The site on this bacterial ArsR family transcriptional regulator poses a problem of mixed chemistry. Its strands and helices expose leucines, an alanine and a tryptophan, with lysines, an arginine, a glutamate and a polar loop close by. An antibody Fv has to cover the nonpolar surface while leaving the polar groups either in water or paired with a partner.

Target: MTEAINKKDLKQSYKDSPTTAGIYLIANTQTGHKLLASAANAQGVLNRHLFELKFGQHRNKALQQAWNQYGEPAFEFTVLEKVKPDEQNVKAALEKLLETWQQKLRIAHEHSY

Starting Fv: VH: QVQLQESGPGLVKPSETLSLTCTVSGFPVSKYVLHWVRQAPGKGLEWLGVIRSDRSTNYNTPFTSRLTISVDTSKNQFSLKLSSVTAADTAVYYCARGGVFGLSHWGQGTLVTVSS VL: EIVLTQSPDFQSVTPKEKVTITCRASQSIGVYLHWYQQKPDQSPKLLIKHAVVLVSGIPSRFSGSGSGTDFTLTINSLEAEDAATYYCQQNDRFPWTFGQGTKLEIK

Computed backbone of the complex, before any changes:
Amino acid sequence: MTEAINKKDLKQSYKDSPTTAGIYLIANTQTGHKLLASAANAQGVLNRHLFELKFGQHRNKALQQAWNQYGEPAFEFTVLEKVKPDEQNVKAALEKLLETWQQKLRIAHEHSY
Amino acid sequence: QVQLQESGPGLVKPSETLSLTCTVSGFPVSKYVLHWVRQAPGKGLEWLGVIRSDRSTNYNTPFTSRLTISVDTSKNQFSLKLSSVTAADTAVYYCARGGVFGLSHWGQGTLVTVSS
Amino acid sequence: EIVLTQSPDFQSVTPKEKVTITCRASQSIGVYLHWYQQKPDQSPKLLIKHAVVLVSGIPSRFSGSGSGTDFTLTINSLEAEDAATYYCQQNDRFPWTFGQGTKLEIK
Repeated sequence: MTEAINKKDLKQSYKDSPTTAGIYLIANTQTGHKLLASAANAQGVLNRHLFELKFGQHRNKALQQAWNQYGEPAFEFTVLEKVKPDEQNVKAALEKLLETWQQKLRIAHEHSY
Repeated sequence: QVQLQESGPGLVKPSETLSLTCTVSGFPVSKYVLHWVRQAPGKGLEWLGVIRSDRSTNYNTPFTSRLTISVDTSKNQFSLKLSSVTAADTAVYYCARGGVFGLSHWGQGTLVTVSS
Repeated sequence: EIVLTQSPDFQSVTPKEKVTITCRASQSIGVYLHWYQQKPDQSPKLLIKHAVVLVSGIPSRFSGSGSGTDFTLTINSLEAEDAATYYCQQNDRFPWTFGQGTKLEIK
């Protein structure tokens, strides 16, 4: 379903919008290793991660090595939560959401990319 | 397009081994995390076990002595064998794919009746 | 073993109303809880992953909440096609377990 977006909302919303900002997860389903992070454009950053991994150019060496070993089918990508549409301080909201999701997921250091 | 399809005998006698095969298409069976789940008629879902790309497995506690899950990469299939069945093993059996994010893809299910 | 207890077991609901289904875990499972819909004679369908994340293609009237031991599935404006049995399932630790199910019917 496509939401209606007027021009004013589009001009305000793209890269630093509460509607694009969020917490995302990349998970290796075979090993349980995860990368949890925030972004001003969560879906866009996930797309960039996928591109960089496919071309062997990802800066996270552990993640790139796991991608090469297990292959794309082992990995799942998702946006876990977006900042609320009416948020006034997106940067602070992302920091708080990231801390919350770190606690909820209980990712051990040895299982973190 | 990802598809999973269960096949096997619909009727199995008590004390015998129930044997099912899941044929998959749209993905290589050897690269994904794969599960069996069952549902007795009119009852809820029961997770049976999982197999991973390195062929390691975990089975639900009541089944650890009777259940084997295995993979045939040449046929792009994985299978379930459940030994020493009783009427309590009568159920619809599902194969499924999934992992950290839950079971995202399911077969249609196949009914297996255990009856003399 | 983690026991998941759903409430209610059964609910008869008028279209357009809000429906709430709960799932309680016997021990904390963080957010490693998922919700499924199963219509009669069909296989289960994943609706919500990690307690709160709506699966792509699922109508936005579905939402999930909770963490730890208490989880909720909400249908904000029930449609006739939502009549089904709903299951929660945890994958925090083995064995993986399902709740007993909640059957929704339309009045």

All structures and binding effects here are computed predictions, not measurements, and may be mistaken. H: and L: mark the binder's heavy and light chains, and residues without a prefix belong to the target. Numbering is sequential along each chain and follows no antibody scheme.

In the starting model, H:V100 and H:F101 of CDR-H3 lie against L25, A27, T29, E76 and T78. The other heavy-chain loops meet T29, Q30 and P73. The light chain reaches L80, W101, K104 and L105, along with K34, T78 and R106. This design is the first baseline, and a mutant that improves on the baseline replaces it.

## Mutant 1: L:G30

G to L at position L:30 is predicted to be helpful. The CDR-L1 glycine only grazes K104 and R106, whereas leucine rests against R106, whose long side chain offers nonpolar surface as well as charge. The salt bridge from L:D92 to R106 disappears, but so does the close approach of the positive L:R93 to that arginine. The gain may come from the packing, the reduced repulsion or both. The leucine joins the baseline.

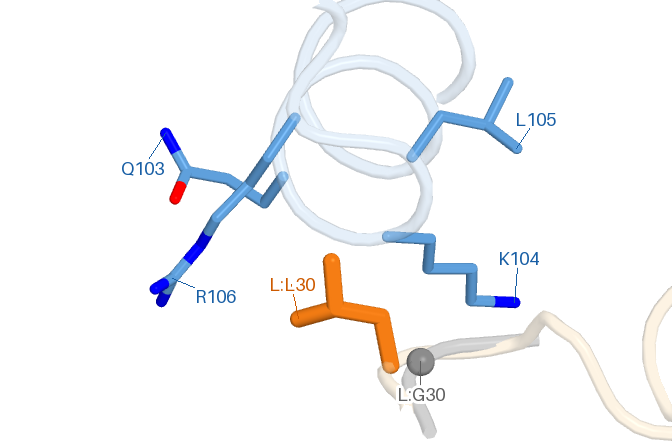
G to L at position L:30 beside K104 and R106, with the old side chain gray, the new one orange and target residues blue. The close-ups each come from a single predicted structure, whose polar contacts are dashed; the text follows the consensus of the predictions, so the two can differ.

## Mutant 2: H:V33

With V to Y at position H:33, the Fv is far less likely to bind, by the model. This CDR-H1 valine sits against T29 and Q30. The mutant cannot be placed reliably, so its contacts are unknown, but a phenol ring is plausibly too large for a spot so close to the target's loop. Valine stays.

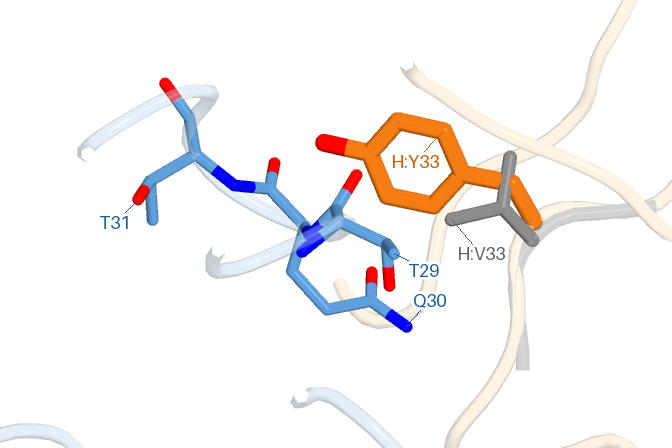
V to Y at position H:33, overlaid on the baseline pose near T29 and Q30.

## Mutant 3: L:V53

V to E at position L:53 is predicted to be very harmful. In the baseline, this CDR-L2 valine makes a hydrophobic contact with L80. No trustworthy complex emerges with glutamate, which would probably have to shed water beside a leucine that cannot compensate its charge. The mutation is dropped.

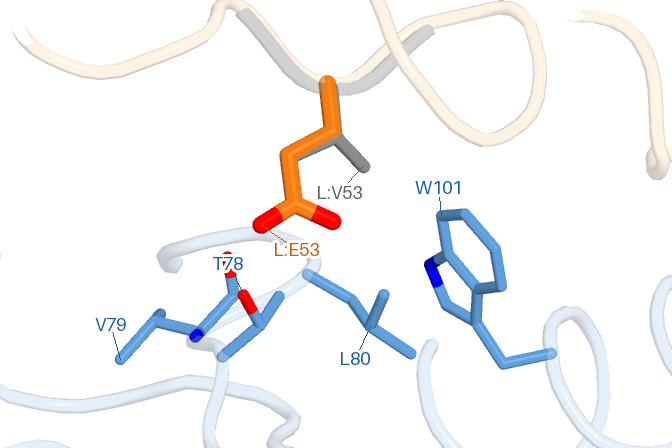
V to E at position L:53, laid onto the baseline pose beside T78, L80 and W101.

## Mutant 4: H:R52

R to N at position H:52 makes binding much less likely, by the model. The CDR-H2 arginine only brushes Q30, and the mutant's placement is uncertain, so the contacts do not explain a loss this large. Arginine is kept, a reminder that little direct contact does not make a position free to change.

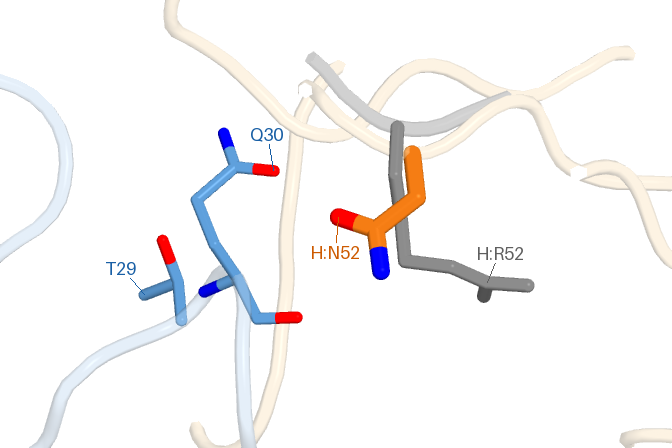
R to N at position H:52, superposed on the baseline pose near T29 and Q30.

## Mutant 5: L:Y32

Y to D at position L:32 is predicted to be strongly harmful. The CDR-L1 tyrosine lies against L105 and hydrogen-bonds to its backbone. The mutant has no dependable pose. Aspartate is short and charged, so it probably can neither cover the leucine nor reach the same backbone partner. The baseline is unchanged.

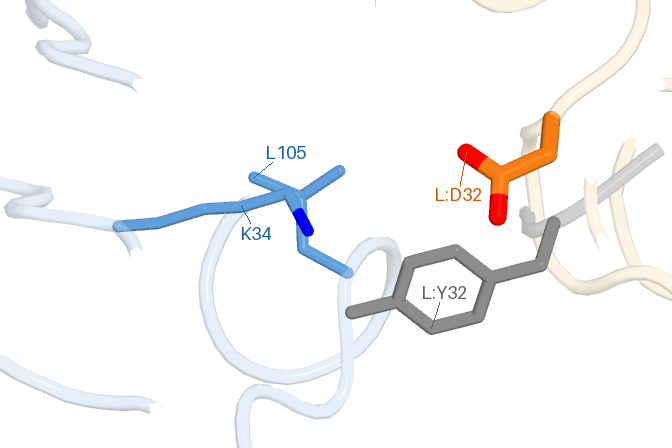
Y to D at position L:32, with K34 and L105.

## Mutant 6: L:V31

The mutant with V to Q at position L:31 is far less likely to bind, by the model. Valine nestles against K104 and L105 at the end of a target helix. With glutamine the binding mode is unresolved. A longer, flexible side chain ending in an amide seems a poor substitute for a compact nonpolar one here, and valine remains.

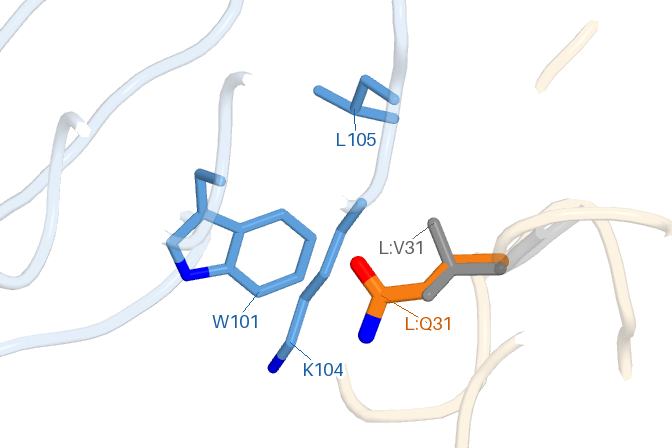
V to Q at position L:31, overlaid on the baseline pose by W101, K104 and L105.

## Mutant 7: H:F101

F to H at position H:101 is predicted to be very harmful. Phenylalanine spans L25, E76 and T78 on the target's strands, while the histidine mutant yields no reliable arrangement. Histidine is also aromatic, but smaller and more polar, which suggests that the ring's hydrophobic character matters. Phenylalanine is retained.

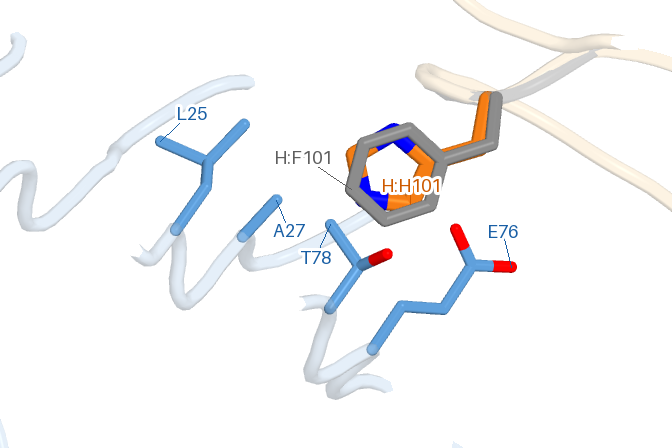
F to H at position H:101 among L25, A27, E76 and T78.

## Mutant 8: L:Y32

Y to F at position L:32 leaves the Fv much less likely to bind, by the model. The ring that meets L105 survives, and only the hydroxyl is removed, yet the complex can no longer be modelled with confidence. This points to the hydrogen bond with the L105 backbone as an important part of what tyrosine provides. The mutation is discarded.

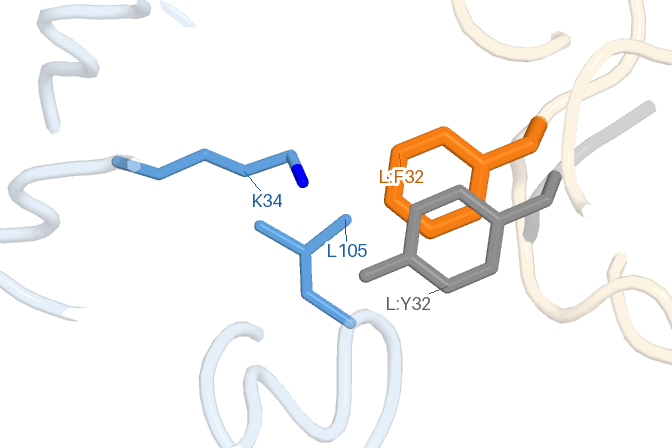
Y to F at position L:32, next to K34 and L105.

## Mutant 9: L:L30

L to E at position L:30 is predicted to be highly harmful. Leucine leans on R106, and a glutamate might seem a natural partner for that arginine or for K104, but no credible pose supports such a pairing. Since leucine outperforms both glycine and glutamate, nonpolar bulk appears more useful here than an opposite charge. Leucine stays.

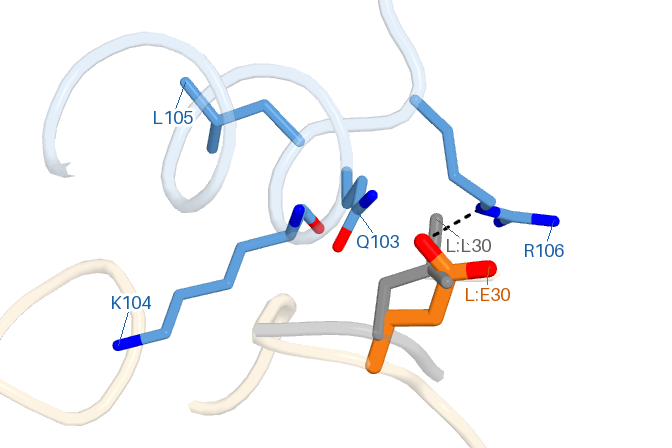
L to E at position L:30, near K104 and R106.

## Mutant 10: L:K49

After K to R at position L:49, binding is far less likely, by the model. This framework lysine hydrogen-bonds to T78 in the baseline. Arginine keeps the charge and can also donate hydrogen bonds, but the mutant does not settle into a convincing complex. Its broad guanidinium group may fit poorly, though the contacts cannot confirm this. Lysine is kept.

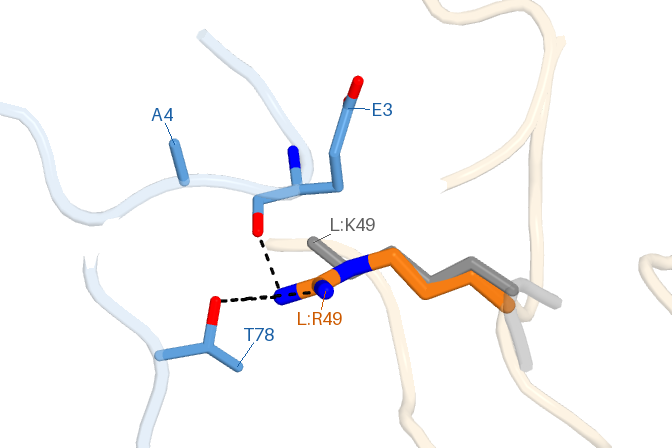
K to R at position L:49, with E3, A4 and T78.

## Mutant 11: L:H50

H to V at position L:50 is predicted to be very helpful. The CDR-L2 histidine skims L25, L80, W101 and L105 without engaging them closely, whereas valine fits against L80 and W101. A small branched hydrocarbon probably suits this nonpolar patch better than a polar imidazole.

CDR-H3 also changes its contacts. Both H:V100 and H:F101 gain backbone hydrogen bonds to E76, H:F101 now reaches F77, and H:V100 leaves T29. Part of the benefit may therefore come from better seating of the whole Fv. The baseline now carries L:L30 and L:V50.

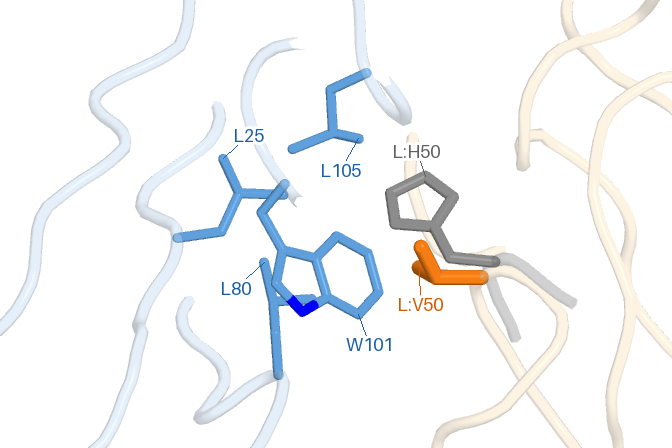
H to V at position L:50, facing L25, L80, W101 and L105.

## Mutant 12: H:F101

F to Y at position H:101 is predicted to be strongly harmful. Phenylalanine now contacts L25, A27, E76, F77 and T78 and makes a backbone hydrogen bond to E76. Tyrosine keeps only the packing with L25 and E76, and L:Y32 loses touch with K34. The added hydroxyl seems to unseat the ring. Together with the histidine result, this suggests that the site disfavors polar rings. The baseline stands.

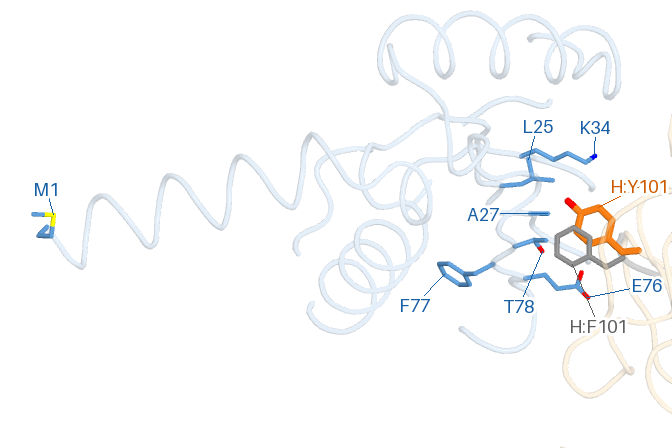
F to Y at position H:101, with L25, A27, K34, E76, F77 and T78.

## Mutant 13: L:Y32

Y to D at position L:32, now made on the baseline containing L:V50, gives an Fv that is less likely to bind, by the model. Tyrosine touches K34 and L105 and hydrogen-bonds to the L105 backbone. Aspartate holds no consistent contact with the target, even with the positive K34 nearby. H:V100 regains T29, which apparently does not make up the loss. The penalty is milder than before, but tyrosine again stays.

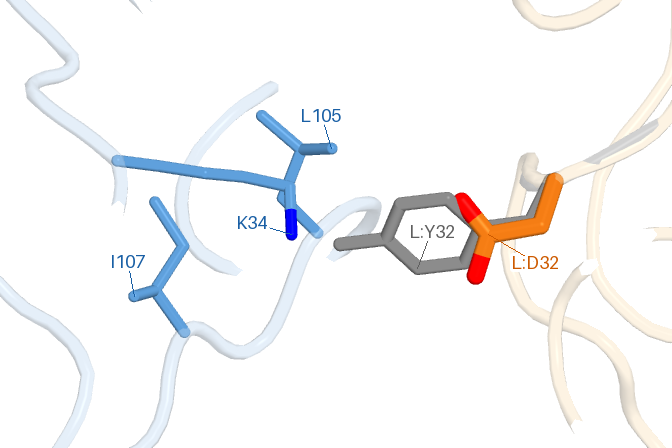
Y to D at position L:32, beside K34, L105 and I107.

## Mutant 14: H:G99

G to N at position H:99 is predicted to be very harmful. The CDR-H3 glycine makes only glancing contact with T29 and E76. Asparagine presses against T29, as does H:F101, and salt bridges appear from L:K49 to E76 and from L:D92 to R106. However, H:V33 loses T29 and Q30, and H:S53 loses its backbone hydrogen bond to Q30. The new side chain probably pries this target loop away from CDR-H1 and CDR-H2, at a cost the salt bridges do not repay. Glycine remains.

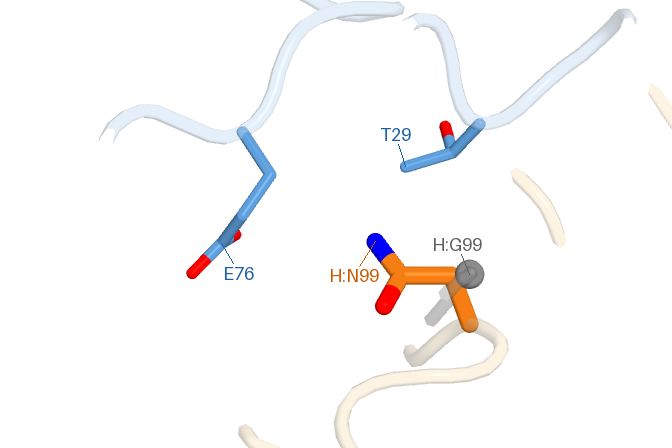
G to N at position H:99, near T29 and E76.

## Mutant 15: L:K49

K to L at position L:49 is predicted to be harmless, with no clear gain. In this baseline the lysine only grazes T78, and leucine just brushes A4. H:V100 picks up T29 and H:F101 picks up K34, while H:F101 gives up A27 and both its packing and its hydrogen bond with E76. These shifts may roughly cancel. The positive charge looks dispensable here, so arginine's penalty may reflect its shape, although it arises on a different baseline. The mutation is not carried forward.

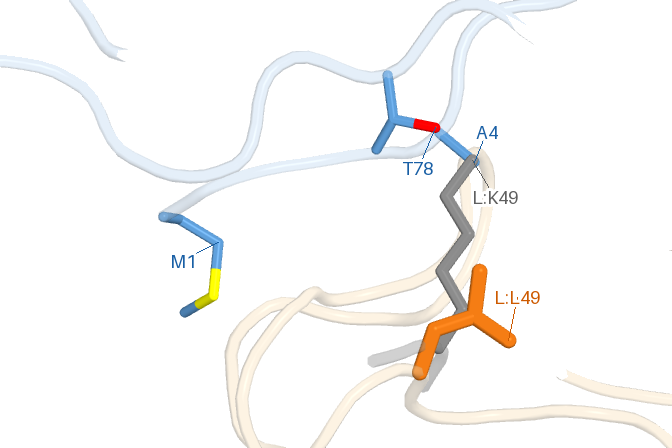
K to L at position L:49, with M1, A4 and T78.

## The resulting design

The best design is mutant 11, which combines G to L at position L:30 with H to V at position L:50. It is far more likely to bind than the starting Fv, by the model, and its interface is predicted with confidence.

Final Fv: VH: QVQLQESGPGLVKPSETLSLTCTVSGFPVSKYVLHWVRQAPGKGLEWLGVIRSDRSTNYNTPFTSRLTISVDTSKNQFSLKLSSVTAADTAVYYCARGGVFGLSHWGQGTLVTVSS VL: EIVLTQSPDFQSVTPKEKVTITCRASQSILVYLHWYQQKPDQSPKLLIKVAVVLVSGIPSRFSGSGSGTDFTLTINSLEAEDAATYYCQQNDRFPWTFGQGTKLEIK

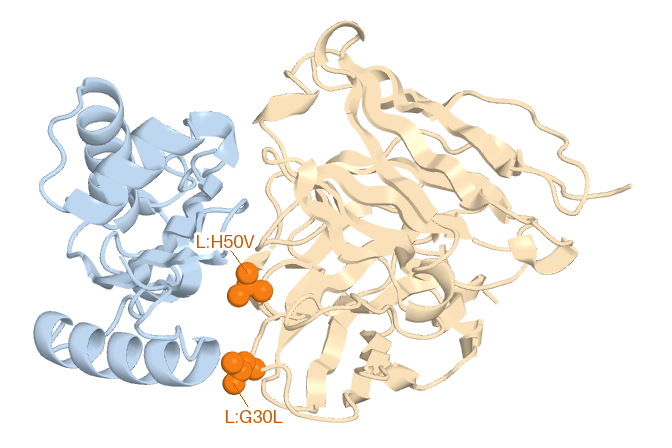
The final complex, with the target pale blue, the binder pale orange and the side chains that differ from the start as orange spheres.

## What the target wants

The predictions favor closely fitted nonpolar side chains, supported by hydrogen bonds involving the backbone. On the strands, that means phenylalanine at H:101 beside H:V100, with both hydrogen-bonded to E76. Around L80, W101, K104 and L105, compact valines are favored at L:31, L:50 and L:53, and the unmutated L:V52 adds contact with W101. Position L:30 does best with leucine against R106, and L:32 with a tyrosine that offers L105 both ring and hydroxyl. At the T29 and Q30 loop, the predictions favor keeping H:V33 and H:G99 small and preserving the hydrogen bonds from H:S53. They also favor retaining H:R52, for reasons the contacts leave unclear.

The changes to avoid are charges or polar groups at the nonpolar contacts, extra bulk beside T29, and arginine at L:49, where leucine is tolerated. Nearby positive residues on the target are not enough reason to add an acid to CDR-L1. Even swaps between phenylalanine and tyrosine are risky, since adding a hydroxyl at H:101 and removing one at L:32 are both predicted to be very harmful.